Side-chain edits in a minibinder against a GreA/GreB domain protein

The target was a Flavobacteriaceae protein containing a transcription elongation factor GreA/GreB C-terminal domain, and the sequence used may represent just one domain. Its binding site was built largely from loops, with neighbouring strands and helices, and mixed hydrophobic side chains with serines and aspartates.

Target sequence: MKEIIIEKREYEMLRQIISNAGHNVDKTYKASIEKLANELKSATIMDKESMPEEIVRFNSIVTVQMPFGDPKSFQIVTPEKSDISQNRLSILAPMGLALFGYAVSDEIMWQFPSGMNAIKILNVEQPDALQK

Starting binder, 82 residues: SAERRYRRAIELLRLLARAAGEDEAGRAYVAQAREVSERYRGSPSFPIRIGRYLEAALSYLLMAGRLEDPEEVQRMLREITQ

Co-folded model of the target and the binder:
Amino acid sequence: MKEIIIEKREYEMLRQIISNAGHNVDKTYKASIEKLANELKSATIMDKESMPEEIVRFNSIVTVQMPFGDPKSFQIVTPEKSDISQNRLSILAPMGLALFGYAVSDEIMWQFPSGMNAIKILNVEQPDALQK
Amino acid sequence: SAERRYRRAIELLRLLARAAGEDEAGRAYVAQAREVSERYRGSPSFPIRIGRYLEAALSYLLMAGRLEDPEEVQRMLREITQ
Repeated sequence: MKEIIIEKREYEMLRQIISNAGHNVDKTYKASIEKLANELKSATIMDKESMPEEIVRFNSIVTVQMPFGDPKSFQIVTPEKSDISQNRLSILAPMGLALFGYAVSDEIMWQFPSGMNAIKILNVEQPDALQK
Repeated sequence: SAERRYRRAIELLRLLARAAGEDEAGRAYVAQAREVSERYRGSPSFPIRIGRYLEAALSYLLMAGRLEDPEEVQRMLREITQ
């Protein structure tokens, strides 16, 4: 299993988000949340200054290749900031659960309700990196 | 009302079923949300429970390029969850 990389404060936020979400889902969606929760147990935790730019984080704009169709871009956000009309997808949405903590060029097999699908990360843009 | 939220959820699910078309994963997400809608119809927890499943279906269909009007769908989702 590939080890995800996460910034320390984002680790704490994600743990809380996952803990709050786990009580009200069916078995398939629960499995996806549990997979990310298990990845967090073995995650490499870094401070802000050490985080590689290619890692999917909160507020990252991610471009992915789905098994079918053209590449798509979206921004991963906390659940309360979700807005599909602005391509802001919750970390708890399938794409967020699948991709968080992975890097550009990674290919992730993720369990969806319909079965396993491969997703490839083509690009990650970090809006916060531009505010130095 | 609780019954109004349920009717709104069913309306949105019909739209999403059409959007999914032959996309097997999309159909599975919609079916999952429909099952939750029926199971929790009338429950005080309906907005929270269905909101998670509707958002999962919507995010998949958006990424699959099958949502023609994401603003309308987002508005419909808010009517169900707020």

All structures and binding outcomes described here were computed, not measured.

At the start, binder helix 2 lay against target Pro94 and the loop from Phe112 to Ser114. Helix 3 stretched from target Asn24 and Val25 to Phe74 and Leu89, while helix 4 met the target loop from Asp83 to Ser85. Each mutant was made from, and compared with, the best design up to that point, called the working design.

1. With Q74W, predicted binding became far worse. Binder Gln74, in helix 4, had rested against target Asp83 and Ile84 and hydrogen-bonded to the Ile84 backbone. The mutant could not be placed reliably on the target, perhaps because a bulky indole could not reproduce that bond.

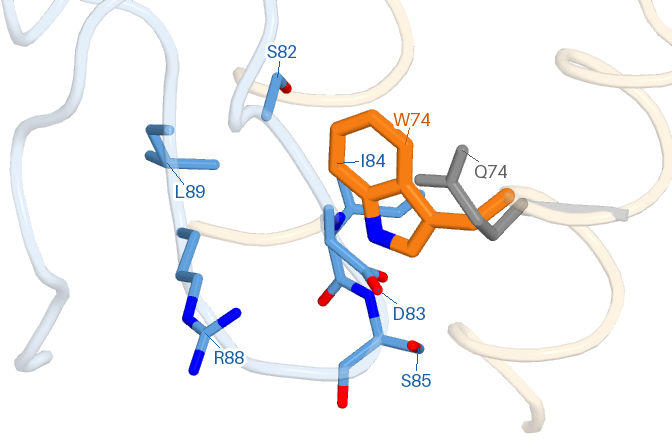
Q74W overlaid on the earlier pose, with the old side chain in gray, the new one in orange and target residues, including Asp83, Ile84 and Ser85, in blue. The close-ups each come from a single predicted structure, whose polar contacts are dashed; some don't hold up in repeat predictions, and the text doesn't count them.

2. The L62P mutant was predicted to underperform the working design by a wide margin. Binder Leu62 had made a hydrophobic contact with target Ile84, and no trustworthy complex emerged after the edit. Proline lacks a backbone amide hydrogen, so it probably disturbed helix 3 as well.

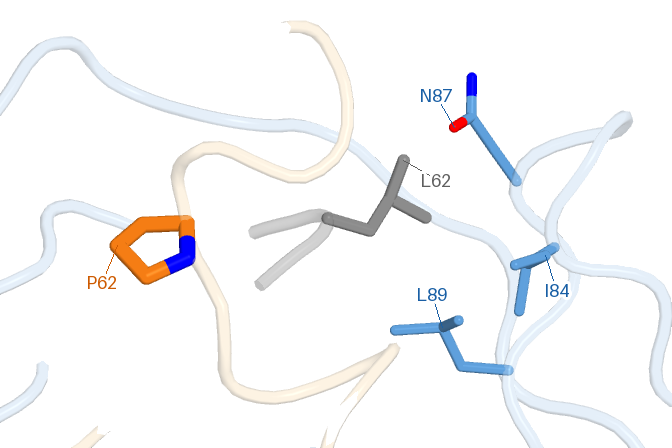
L62P overlaid on the earlier pose, near target Ile84, Asn87 and Leu89.

3. The E55N edit was expected to leave the binder less able to bind. Binder Glu55, in helix 3, had hydrogen-bonded to target Ser82. The shorter asparagine may have failed to reach the target, although the mutant's placement was too uncertain to confirm this.

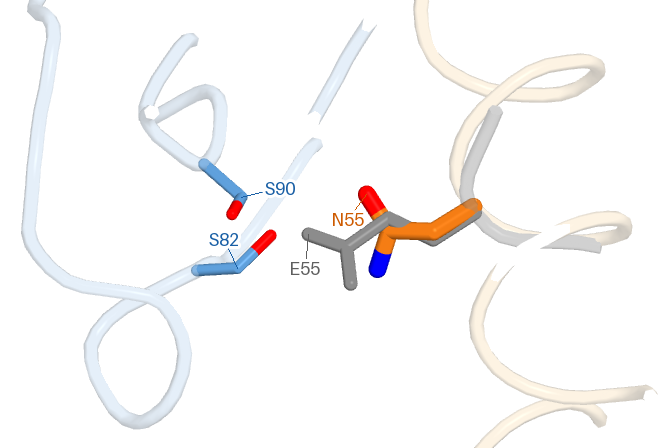
E55N beside target Ser82 and Ser90.

4. For L58R, computed binding fell sharply. Binder Leu58, in helix 3, had flanked target Ile84, and the mutant had no dependable bound arrangement. A long, charged side chain was probably a poor neighbour for that hydrophobic residue.

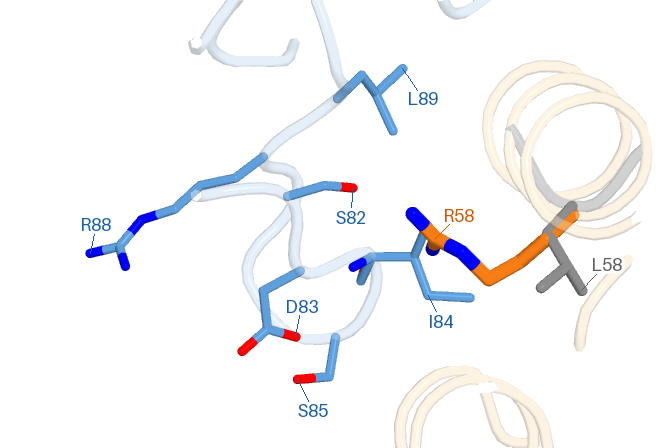
L58R overlaid on the earlier pose, near target Asp83, Ile84, Arg88 and Leu89.

5. When Y29V was assessed, the binder was predicted to fall far short of the working design. Binder Tyr29, in helix 2, had lain against target Pro94, Phe112 and Pro113, and no convincing complex formed without it. Aromatic rings pack well against proline and phenylalanine, and valine was probably too small to substitute.

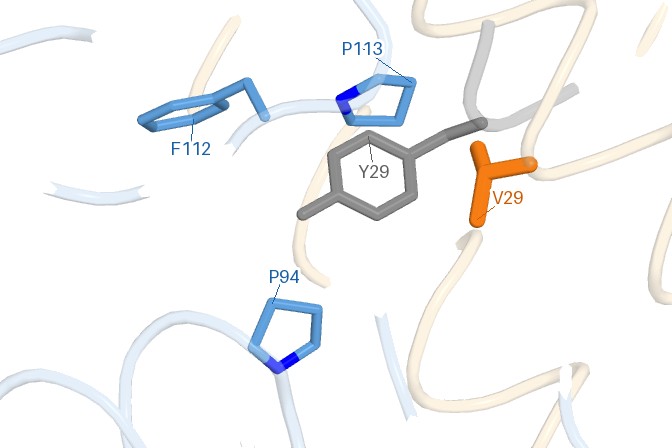
Y29V beside target Pro94, Phe112 and Pro113.

6. The Q74R edit was expected to leave the binder much less able to bind. As with tryptophan, the model gave no reliable placement. Although arginine could in principle pair with target Asp83, both results suggested that the size of binder Gln74 and its bond to the target Ile84 backbone mattered more.

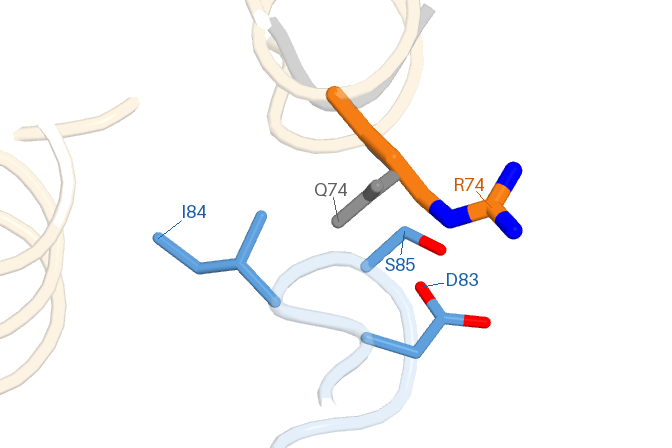
Q74R beside target Asp83, Ile84 and Ser85.

7. With R78Y, predicted binding stayed about where it was. Binder Arg78, in helix 4, had formed a salt bridge with target Asp83, whereas tyrosine found no lasting partner. Binder Arg52 also shifted from target Ala21 to target Tyr29. The salt bridge appeared dispensable, but the edit was not kept.

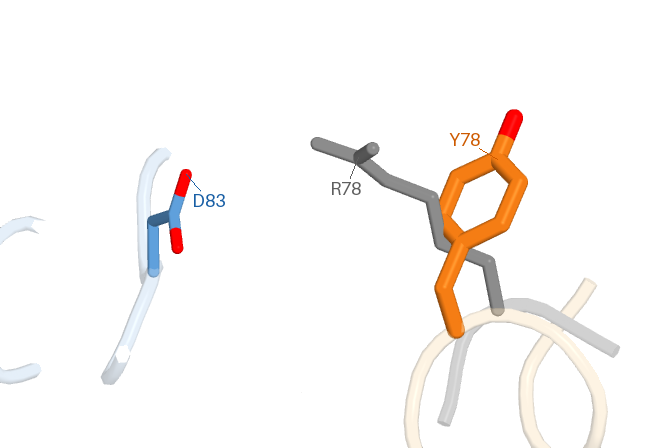
R78Y beside target Asp83.

8. The M63V mutant was predicted to outperform the working design by a wide margin. Binder Met63, in helix 3, had touched target Lys72, Phe74, Leu89 and Met95, while valine met Met66, Phe74 and Met95. Binder Tyr60 gained contact with target Phe112, and binder Pro70 replaced Val73 and Gln74 in packing against target Ile84. Binder Arg52 stopped packing against target Ala21. The compact valine may have let the helices settle more favorably, and this mutant became the working design.

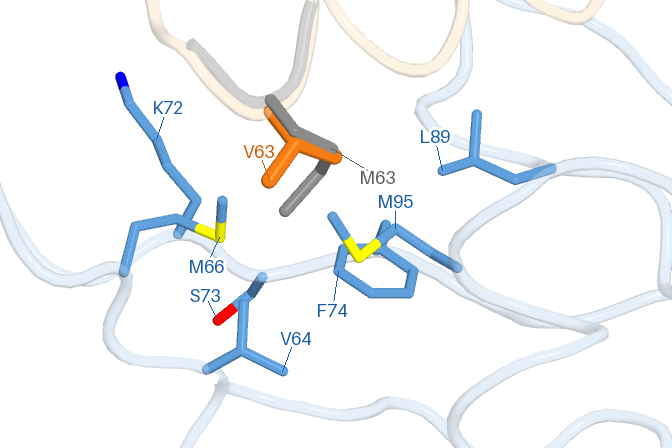
M63V among target Met66, Lys72, Phe74, Leu89 and Met95.

9. The R52I edit was expected to leave the binder better able to bind. Binder Arg52, in helix 3, had by now rested on target Val25, and isoleucine reached both Val25 and target Tyr29, a patch that plausibly preferred a nonpolar partner. Binder Arg39 gained a salt bridge to target Asp26 as binder Tyr53 stopped packing there. Binder Arg49 bonded to the target His23 backbone, and binder Gln74 again leaned on target Ile84. The edit was carried forward.

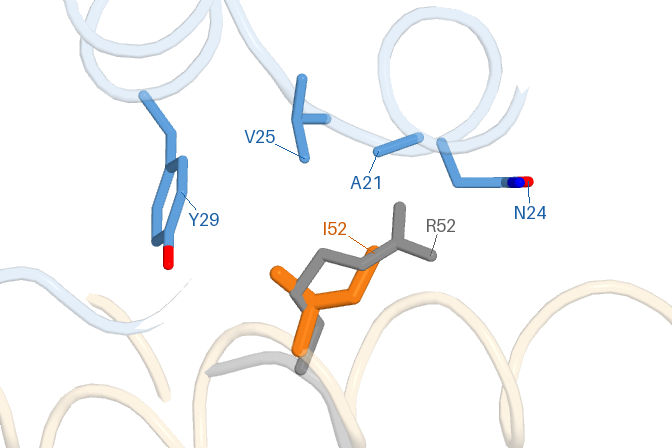
R52I beside target Ala21, Asn24, Val25 and Tyr29.

10. For I52W, modelled binding became far worse. Tryptophan kept the contacts with target Val25 and Tyr29 and added Ala21 and Leu92. Among other shifts, however, binder Tyr53 lost target Val25 and binder Ala56 lost target Tyr29. The large ring may have gained its contacts at the expense of its neighbours' fit.

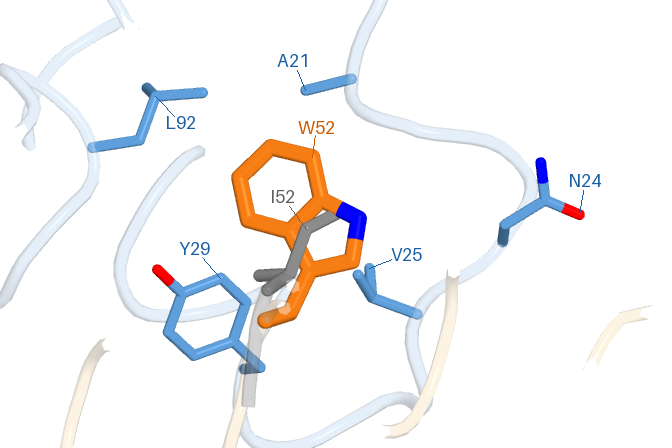
I52W among target Ala21, Val25, Tyr29 and Leu92.

11. When Y29F/Y53H was assessed, the binder was predicted to lag far behind the working design. Phenylalanine retained target Pro94, Phe112 and Pro113. Histidine, in helix 3, touched target Val25, Asp26 and Tyr29 but lacked the hydrogen bond from binder Tyr53 to the Asp26 backbone. That loss was a plausible cause, but neither edit was tested alone.

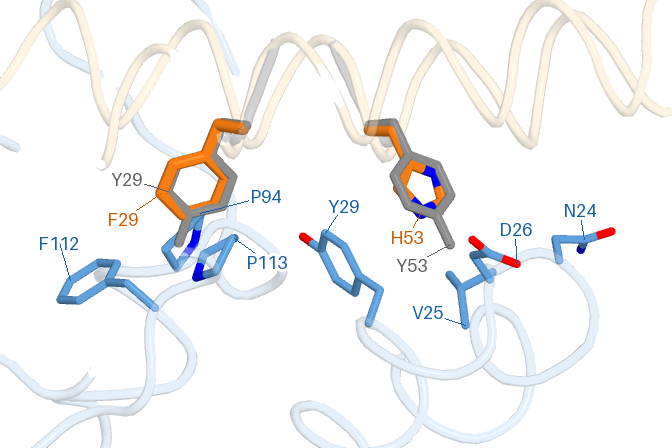
Y29F/Y53H with target Val25, Asp26, Tyr29, Pro94, Phe112 and Pro113.

12. The E55H edit was expected to leave the binder about as able to bind as before. Binder Glu55 now only grazed target Ser82 and Ser90, whereas histidine sat against Ile84 and Ser90 and bonded to the Ser90 backbone. Binder Pro70 and Gln74 lost packing against target Ser85 and Ile84, respectively, which may have offset the gain. The working design kept glutamate.

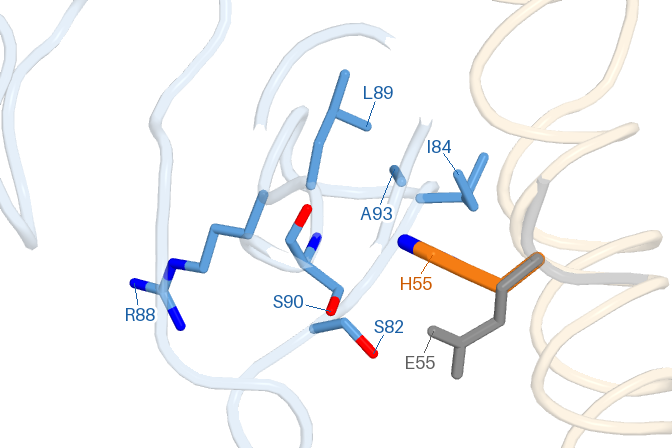
E55H beside target Ser82, Ile84 and Ser90.

13. With A28G/L58A, predicted binding improved. Binder Ala28, in helix 2, had rested on target Pro113, which glycine only brushed, and alanine at position 58 preserved the contact with target Ile84. Binder Ala25 newly reached target Phe112. Smaller side chains may have allowed a closer approach, though neither edit could be credited separately. Both entered the working design.

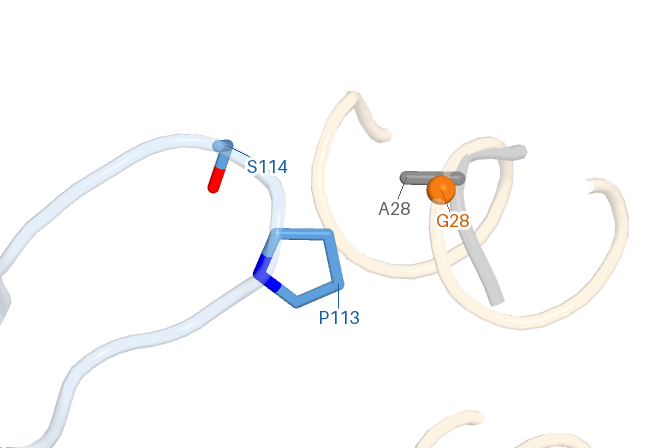
A28G beside target Pro113 and Ser114.

14. Assessed again in this background, Y29V was predicted to underperform the working design. Valine made no persistent contact where binder Tyr29 had covered target Pro94, Phe112 and Pro113, and binder Leu62 lost target Asn87. The accumulated edits apparently had not removed the need for the ring.

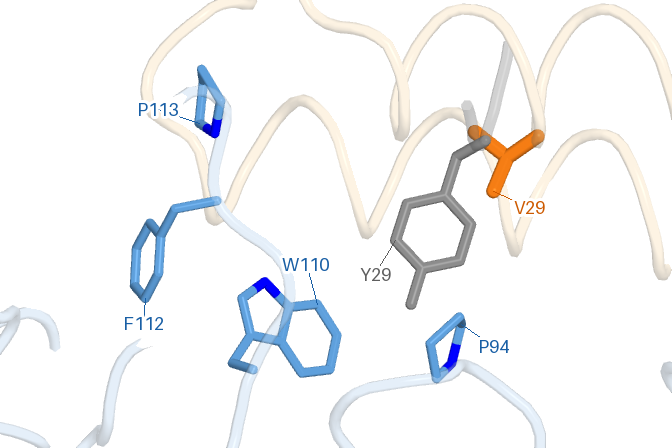
Y29V near target Pro94, Trp110, Phe112 and Pro113.

15. The E55Y/A56E pair was expected to leave the binder far less able to bind. Tyrosine spread over target Ser82, Ile84, Leu89 and Ser90 and bonded to the Arg88 and Ser90 backbones. Glutamate, like binder Ala56, lay against target Tyr29 and Pro94. Binder Arg49 lost its bond to target His23, and binder Leu62 lost target Asn87. Burying a charge at position 56 may have been costly, but crowding by the tyrosine could not be excluded.

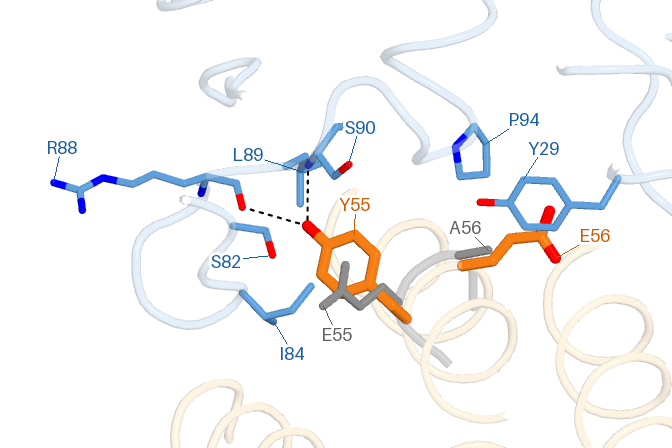
E55Y/A56E among target Tyr29, Ile84, Arg88, Ser90 and Pro94.

16. For Y29E, computed binding weakened. Glutamate only skimmed target Pro94 and lost the contacts that binder Tyr29 had made with target Phe112 and Pro113. Like valine, it offered no broad, flat face, which this patch seemed to prefer.

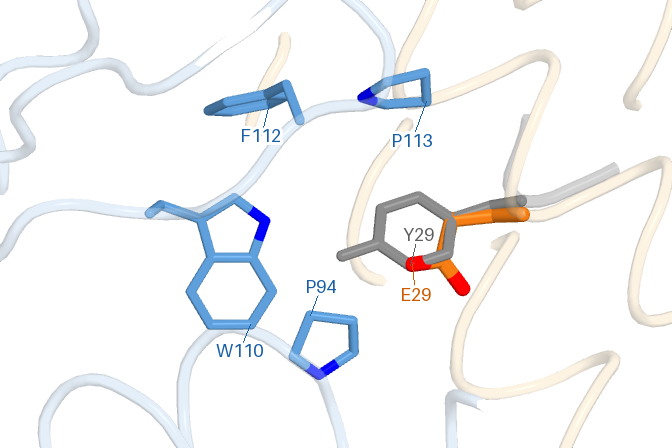
Y29E near target Pro94, Trp110, Phe112 and Pro113.

The best design overall was mutant 13, which carried A28G/R52I/L58A/M63V. It was predicted to bind far better than the start, with a confidently modelled interface.

Final sequence: SAERRYRRAIELLRLLARAAGEDEAGRGYVAQAREVSERYRGSPSFPIRIGIYLEAAASYLLVAGRLEDPEEVQRMLREITQ

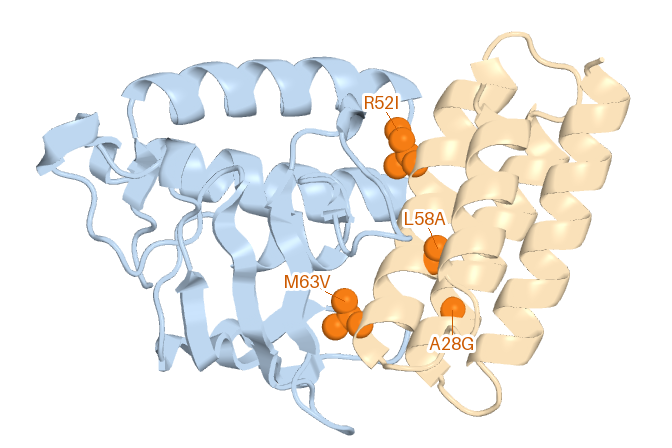
The final complex, with the target in pale blue, the binder in pale orange and side chains that differ from the start as orange spheres.

Against this target, the predictions favored modestly sized hydrophobic side chains along binder helix 3. Valine at position 63, facing target Met66 and Phe74, gave the largest gain, and isoleucine at 52 suited target Val25 and Tyr29. Around target Ile84, the preferred binder had Ala58, Leu62 and a Gln74 bonded to the backbone, though Ala58 was only tested alongside Gly28. It also kept Tyr29 against target Pro94, Phe112 and Pro113. Binder Tyr53, bonded to the target Asp26 backbone, and the small Ala56 were supported only by paired edits.

The predictions argued against proline at binder position 62, arginine at 58, tryptophan at 52, asparagine at 55, tryptophan or arginine at 74, and valine or glutamate at 29. Histidine at 55 and tyrosine at 78 were tolerated without benefit. Overall, they favored compact side chains that preserved their neighbours' fit over larger ones that simply touched more of the target.